Interviewer: The target is a bacterial MIP18 family-like domain-containing protein, with this sequence: MELKEKVAQALTQVIDPETSLDVMRMRLVTDLNVTDDGVVSLTFIPSSPVCPLGFQLAISIQEAIKRVEGVKDIKIDVKNFVYAEQVKMALEQNK

The starting design is a 64-residue minibinder: DNDDDDRLLRLLRRFRRIFRLFFRTFRRWVRQGRLTPELARIFFEIFRRFLREFRRELRRARSQ

The predicted pose of the binder on its target:
């Protein structure tokens, strides 16, 4: 299984607590890319622009990707969220 | 009336649920030794803004 497919599979285990559906089914993850040297990039757009649980969900996405063997770095952009800058700072601290 | 009571109850349930889930992450970070001062500051900044918005929604629901 290719590294990108392993990352996508890991993300199917990340559940949005608002809907009880995974983040991939909810299409909260876009522009998923994995380079040959293991750099994962994606854009996270939470289901609500104002619900603070989007913060927890962004961290859960990062943690799920970290567990995939072969991942060397993770770049998550956050869009359409009132806490986007706070989340980006937290994702950097949680690396 | 029943519609206003139903709306207020849904708001309180949503707040209670969000509060519990939000602090579950905080407790997990404490257990894992991952809570830095910067993460704690970010966490409580988000929580403060959430409480402010909840109070505004509660006032709007009660003023109708």
């Amino acid at each position: 299984m290719e590294l990108k497919e392993k990352v996508a599979q890991a993300l199917t285990q990340v559940i949005d607590p608002e809907t009880s559906l995974d983040v991939m089914r909810m299409r909260l993850v876009t522009d998923l890319n994995v380079t040959d040297d293991g750099v994962v990039s994606l854009t996270f757009i939470p289901s609500s622009p104002v619900c603070p649980l989007g913060f927890q969900l962004a961290i859960s996405i990062q943690e799920a990707i970290k567990r995939v063997e072969g991942v060397k770095d993770i770049k998550i952009d956050v869009k359409n969220f009132v806490y986007a800058e706070q989340v980006k700072m937290a994702l950097e601290q949680n690396k | 009336d029943n519609d206003d009571d139903d709306r207020l109850l849904r708001l309180l349930r949503r707040f209670r649920r969000i509060f519990r889930l939000f602090f579950r992450t905080f407790r997990r970070w404490v257990r894992q030794g991952r809570l830095t001062p910067e993460l704690a500051r970010i966490f409580f900044e988000i929580f403060r803004r959430f409480l402010r918005e909840f109070r505004r929604e509660l006032r709007r629901a009660r003023s109708q």

Where do the two meet?

Designer: The structures and the effects on binding are all computed, with nothing measured. The binder lays two helices across a largely hydrophobic surface formed by the target's P52, L53, F55 and I59, alongside its Y83, Q86, M89 and A90. The binder's first helix contributes I18, L21, F22 and W29, and its second contributes L39, I42, F43, I46 and F50. At the rim, binder R28 forms a salt bridge with target E63.

Interviewer: With I to M at position 42, does the variant still hold onto the target as well as the starting design?

Designer: No, it is predicted to hold on less well. Either side chain lies against the target's Q86, M89 and A90, but the binder loses R28's salt bridge and a hydrogen bond from R34 to target N94. Flexible, unbranched methionine may seat the second helix less firmly. The starting design remains the incumbent, the best so far.

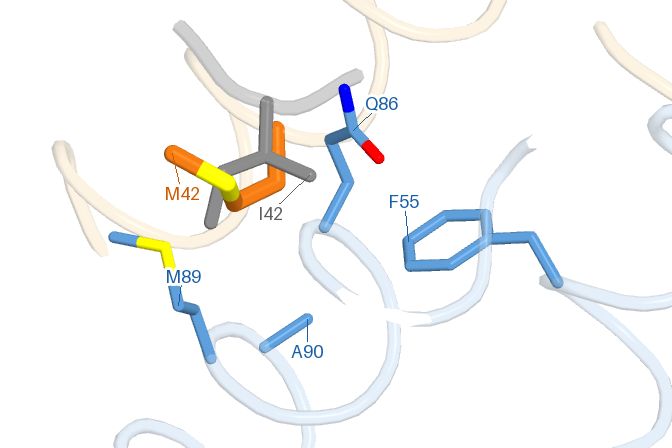
I to M at binder position 42, with the old side chain gray, the new one orange, and target F55, Q86, M89 and A90 blue. Here and below, any dashes link polar atoms that lie close in one sampled model; the discussion ignores those that don't recur across predictions.

Interviewer: How would A to V at position 61 change the binder's engagement with the target?

Designer: It leaves predicted engagement essentially unchanged. This position, near the end of the second helix, makes no lasting contact with the target as either residue. The swap is not kept.

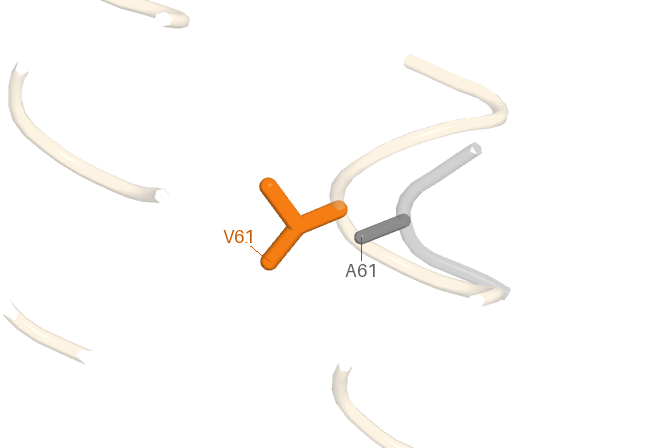
A to V at binder position 61, with no target residue close enough to draw.

Interviewer: What verdict would you give R to K at 28, E to Q at 38 and I to K at 42 together?

Designer: Very unfavourable; predicted binding falls steeply, and no reliable bound arrangement emerges. In the incumbent, R28 pairs with target E63, E38 touches target Q93, and I42 covers target M89 and A90. Burying a charged lysine there is a plausible cause, but the swaps cannot be separated. None is kept.

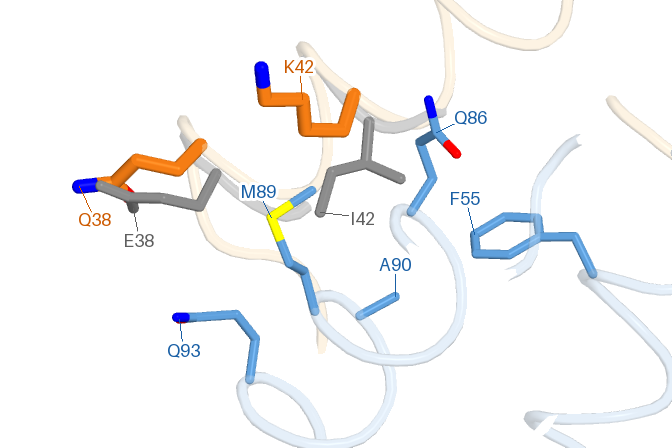
I to K at 42 and E to Q at 38, laid onto the incumbent's pose near target Q86, M89, A90 and Q93.

Interviewer: Does a variant with W to E at position 29 hold on as well as before?

Designer: No, its predicted hold is far weaker, and the binder cannot be placed with confidence. Tryptophan on the first helix covers the target's F55 and I59. Glutamate probably fails because it trades that broad nonpolar face for a negative charge, close to the target's acidic E63. Tryptophan stays.

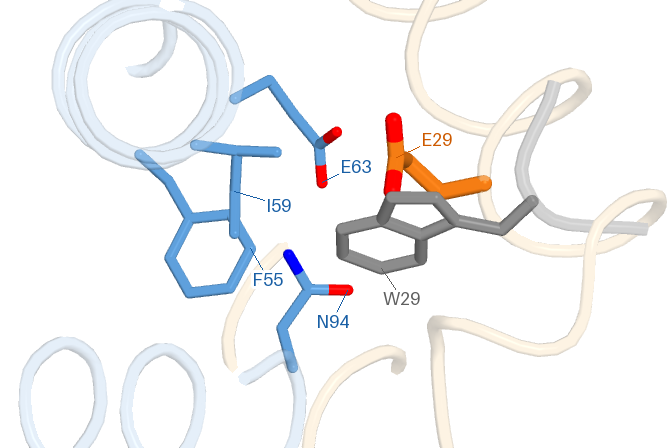
W to E at binder position 29, with target F55, I59, E63 and N94.

Interviewer: How would F to I at 23, F to W at 43 and F to Y at 50 change engagement?

Designer: They strengthen predicted engagement, and this variant becomes the incumbent. Position 23 stays out of the interface. Binder W43 keeps the contact with target F55 and adds a hydrogen bond to target Q56, which phenylalanine cannot make. Binder Y50 still rests on target P52. The binder's F22 and T25 also reach Q56, although R28's salt bridge goes. Closer engagement of Q56 may explain the gain, but no single swap can take the credit.

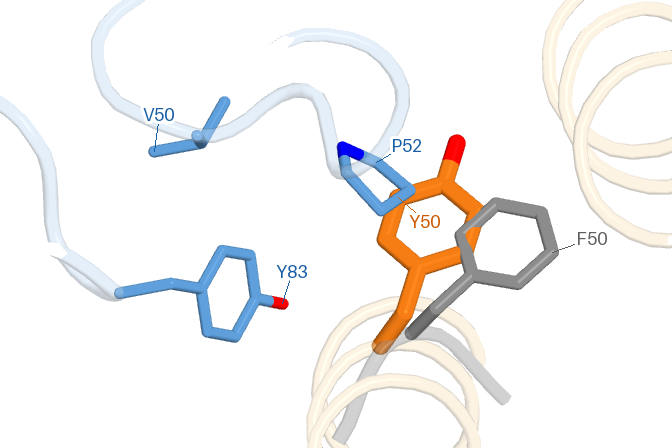
F to Y at binder position 50, with target V50, P52 and Y83.

Interviewer: What is your verdict on R to M at position 49?

Designer: Unfavourable; predicted binding goes down. Arginine, on the second helix, lies along target Y83 and hydrogen-bonds to target Q86 and the backbone of V82. Methionine touches Y83 and Q86 without those bonds, and binder W43 loses its bond to Q56. The lost polar contacts may matter in this setting, and the incumbent stands.

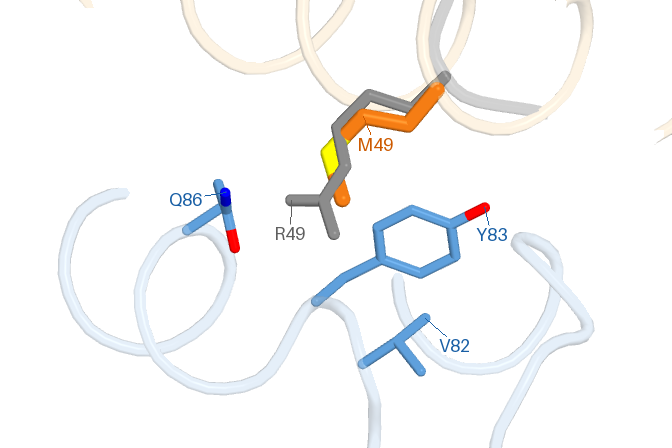
R to M at binder position 49, with target V82, Y83 and Q86.

Interviewer: With F to Y at position 22, does the variant hold on as well?

Designer: Yes, about as well, in the prediction. The ring still meets the target's P52, L53 and F55, though it leaves Q56, and W43's hydrogen bond disappears. The hydroxyl seems to be tolerated without adding anything, so phenylalanine stays.

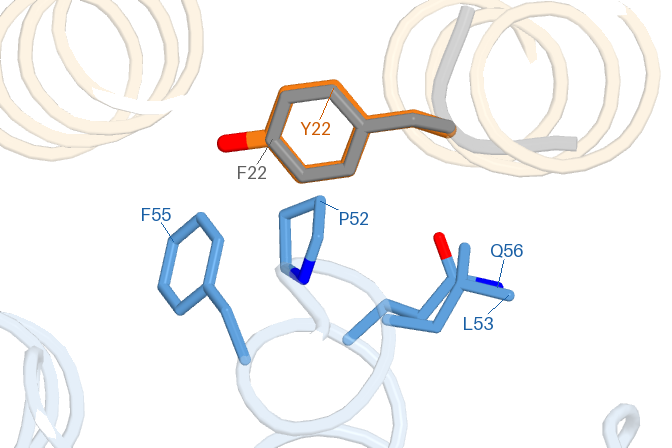
F to Y at binder position 22, with target P52, L53, F55 and Q56.

Interviewer: How would I to V at position 46 affect engagement?

Designer: It strengthens predicted engagement, and valine joins the incumbent. Both residues nestle among the target's P52, F55, Y83 and Q86, and binder L39 actually loses touch with F55, so the contacts do not explain the gain. Perhaps a side chain one carbon smaller fits this hollow more comfortably.

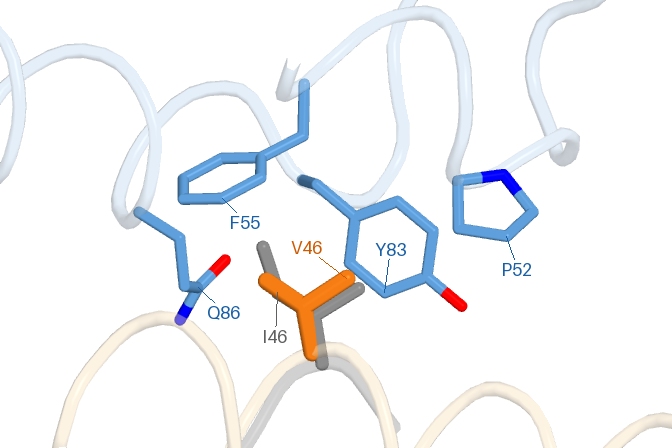
I to V at binder position 46, with target P52, F55, Y83 and Q86.

Interviewer: What verdict would you give F to W at 22, E to D at 38 and I to M at 42?

Designer: Very unfavourable; predicted binding drops sharply, leaving no trustworthy model of the complex. Tryptophan may crowd the space F22 fills beside target P52 and L53. Aspartate shortens the side chain that reaches target Q93, and methionine at 42 has already fared worse alone. The blame cannot be divided, and all are dropped.

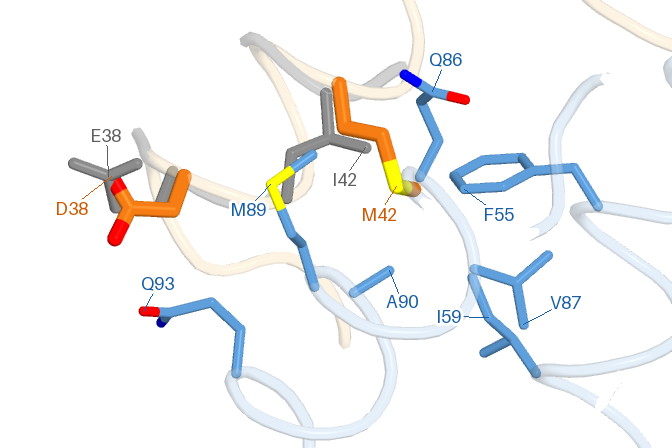
I to M at 42 and E to D at 38, laid onto the incumbent's pose near target F55, Q86, M89, A90 and Q93.

Interviewer: Does the variant with R to N at position 28 keep its hold?

Designer: Yes, it is expected to hold about as well. R28 no longer has a stable partner in the incumbent, and asparagine finds none either. A salt bridge from binder R14 to target E18 disappears at little apparent cost. The swap is not adopted.

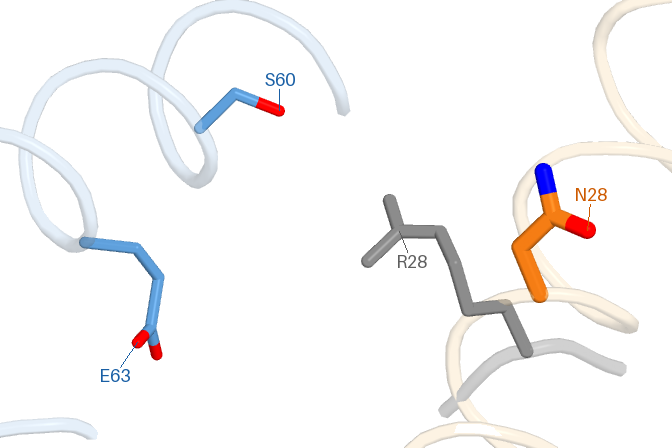
R to N at binder position 28, with target S60 and E63.

Interviewer: How would R to M at 17, L to N at 21 and E to L at 45 change engagement?

Designer: They greatly weaken predicted engagement. Binder M17 settles against target E18, which arginine only grazes. Binder N21 meets target P17 in place of L53, and binder L45 gives up a hydrogen bond with target Q86 for contact with Y83. The binder's F22, I42 and V46 each lose a partner too. Uncovering nonpolar L53 could be costly, though that is not tested alone. The incumbent stands.

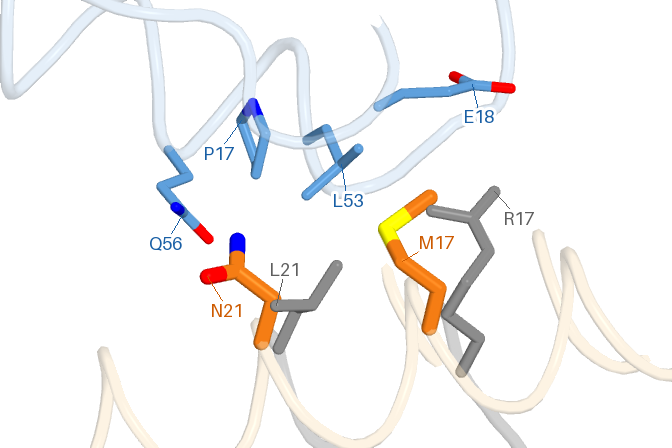
L to N at 21 and R to M at 17, with target P17, E18, L53 and Q56.

Interviewer: And your verdict on E to D at position 53?

Designer: Favourable; predicted binding goes up, making this the incumbent. Glutamate here on the second helix has no regular contact, and aspartate only brushes target Y83. Farther off, binder W29 gains the target's E63 and N94, and binder W43 gains I59. The benefit may therefore be indirect, through a small shift in how the binder sits.

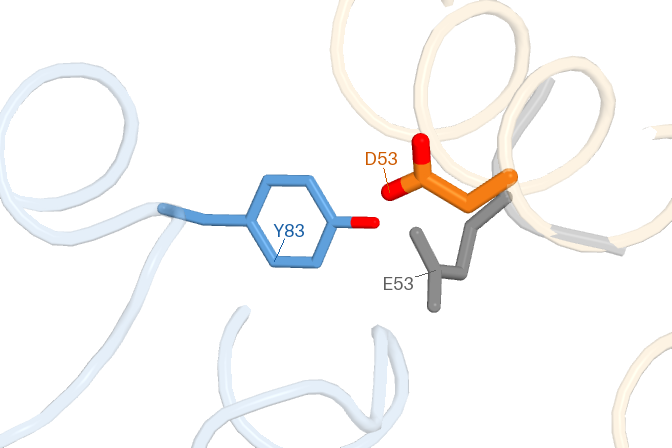
E to D at binder position 53, with target Y83.

Interviewer: With I to L at position 42, does the variant hold on as well as before?

Designer: Yes, the predicted hold is much the same. Leucine touches the same target residues, F55, Q86, M89 and A90, while contacts along the first helix reshuffle. Given methionine's result, this spot seems to prefer a branched aliphatic side chain. Isoleucine stays.

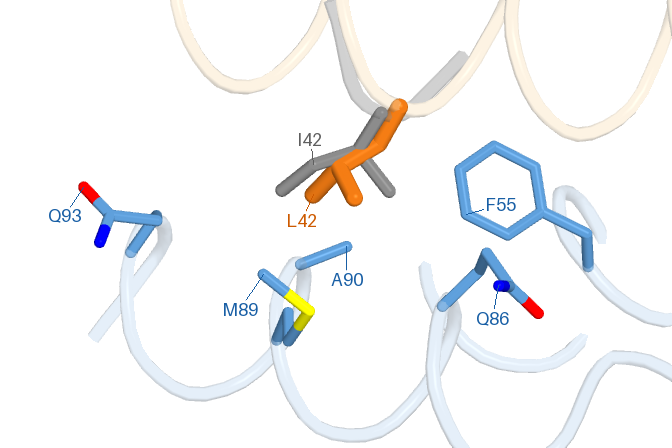
I to L at binder position 42, with target F55, Q86, M89, A90 and Q93.

Interviewer: How would R to M at position 49 change engagement in the present incumbent?

Designer: It leaves predicted engagement about level. Methionine again gives up the hydrogen bonds to target V82 and Q86 while touching Y83 and Q86. This time binder R14 gains a salt bridge with target E18, and binder E45 leans on Q86, which may compensate. A swap's effect can depend on the surrounding design. It is not kept here.

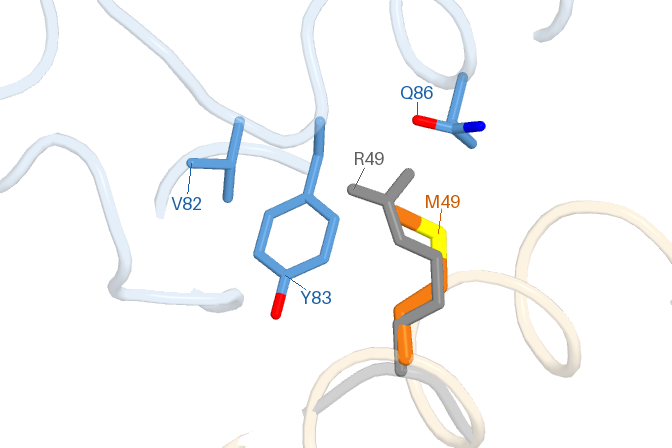
R to M at binder position 49 in the updated design, with target V82, Y83 and Q86.

Interviewer: What verdict would you give I to T at 18, F to K at 22 and R to H at 49?

Designer: Very unfavourable; predicted binding goes far down, with no dependable placement of the binder. Its I18 and F22 together cover the target's C51, P52 and L53, and making both polar probably strips that cover. Histidine also lacks arginine's reach toward target V82. Their separate effects are unknown, and all are dropped.

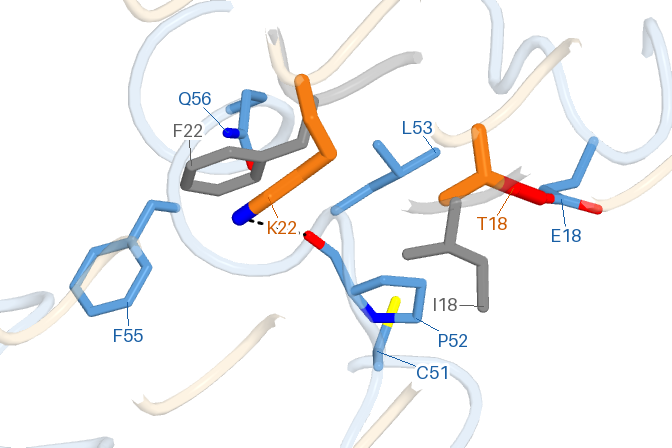
F to K at 22 and I to T at 18, with target E18, C51, P52, L53, F55 and Q56.

Interviewer: Does a variant with L to I at position 21 hold on as well?

Designer: Yes, about as well by the prediction. Both isomers offer a nonpolar surface to the target's P17 and L53, and only a hydrogen bond involving binder F22 and target Q56 is lost. The incumbent is unchanged.

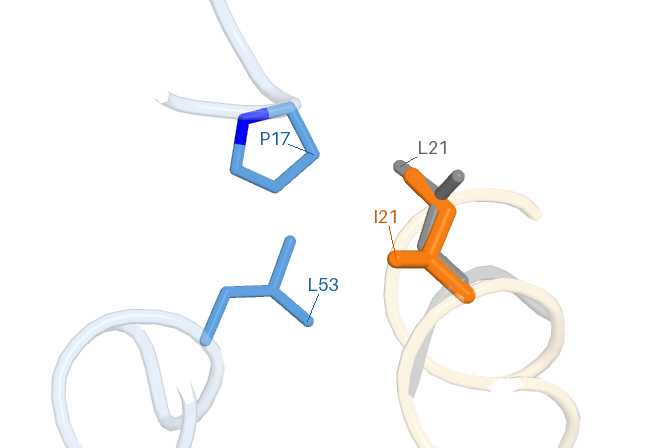
L to I at binder position 21, with target P17 and L53.

Interviewer: How would R to W at 34, V to P at 46 and Y to K at 50 change engagement?

Designer: They weaken predicted engagement severely, and the bound position becomes uncertain. R34, in the binder's loop, has a salt bridge with target E63 that tryptophan cannot make. Proline at 46 is likely to disturb the second helix, and lysine at 50 removes a ring from target P52. Any of these could contribute, and none is kept.

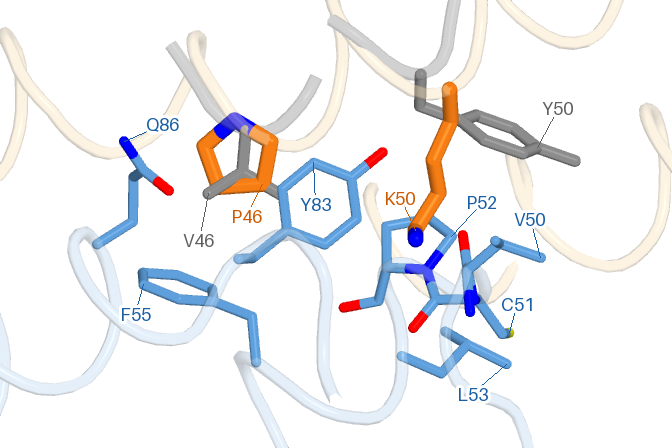
V to P at 46 and Y to K at 50, laid onto the incumbent's pose near target P52, F55, Y83 and Q86.

Interviewer: What is your verdict on F to S at 19, L to I at 21 and R to M at 49?

Designer: Favourable; predicted binding rises, and this becomes the incumbent. Position 19 stays clear of the target either way. Binder I21 keeps target P17 and L53, and binder M49 lies against target Y83 and Q86 without arginine's hydrogen bonds. No new contact explains the gain. Since the swaps at 21 and 49 are each neutral alone in this background, it may come from serine indirectly or from the combination.

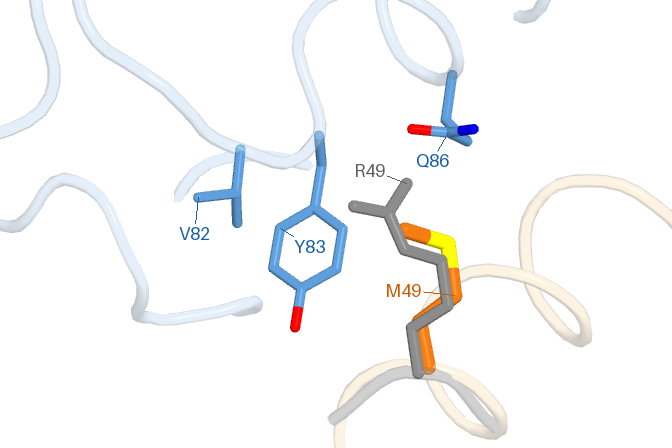
R to M at binder position 49 in the combined variant, with target V82, Y83 and Q86.

Interviewer: With F to S at 26, W to V at 29 and W to I at 43, does the variant hold on as well?

Designer: No, it is predicted to hold far less well. Binder S26 gains a hydrogen bond to target Q56, but V29 only skims target I59 and E63, and I43 keeps F55 while losing Q56 and I59. The salt bridge to E63 passes from binder R34 to R28. The new polar contacts apparently cannot replace the surface of two tryptophans, although the swaps are not separated. The incumbent stands.

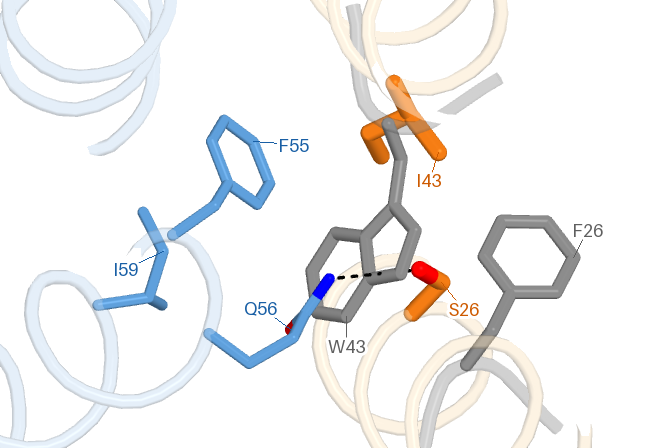
W to I at 43 and F to S at 26, with target F55, Q56 and I59.

Interviewer: Which design comes out best overall?

Designer: That incumbent, whose interface is confidently modelled and whose predicted binding is far better than at the start. It carries S19, I21, I23, W43, V46, M49, Y50 and D53: DNDDDDRLLRLLRRFRRISRIFIRTFRRWVRQGRLTPELARIWFEVFRMYLRDFRRELRRARSQ

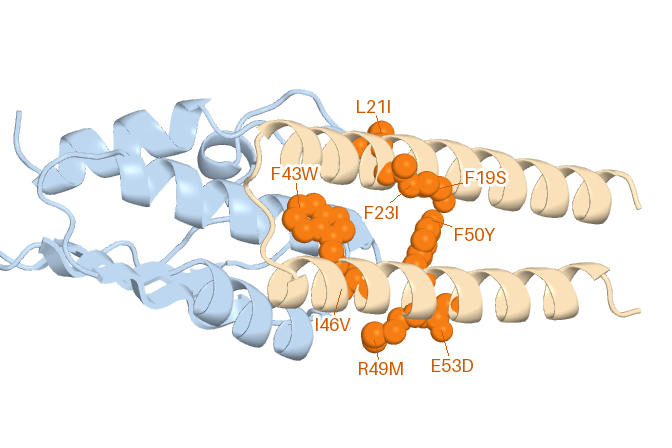
The final complex, with the target pale blue, the binder pale orange, and side chains that differ from the start as orange spheres.

Interviewer: So what does this target want from a binder?

Designer: The predictions favor nonpolar cover over the target's P52, L53, F55 and I59. On the binder's first helix, that means isoleucine at 18, leucine or isoleucine at 21, phenylalanine or tyrosine at 22, and tryptophan at 29. On the second, they favor isoleucine or leucine at 42 against target M89 and A90, and valine at 46 between target P52 and Y83. Tryptophan at 43 and tyrosine at 50 suit the site too, though their support comes from combined swaps.

The rim is more forgiving in these models: binder position 28 needs no charge, 49 takes arginine or methionine depending on context, and 53 does better with aspartate than glutamate. The predictions argue against glutamate at 29 and methionine at 42. Less directly, they warn against making the central contacts polar, shrinking both tryptophans, or putting proline in the second helix.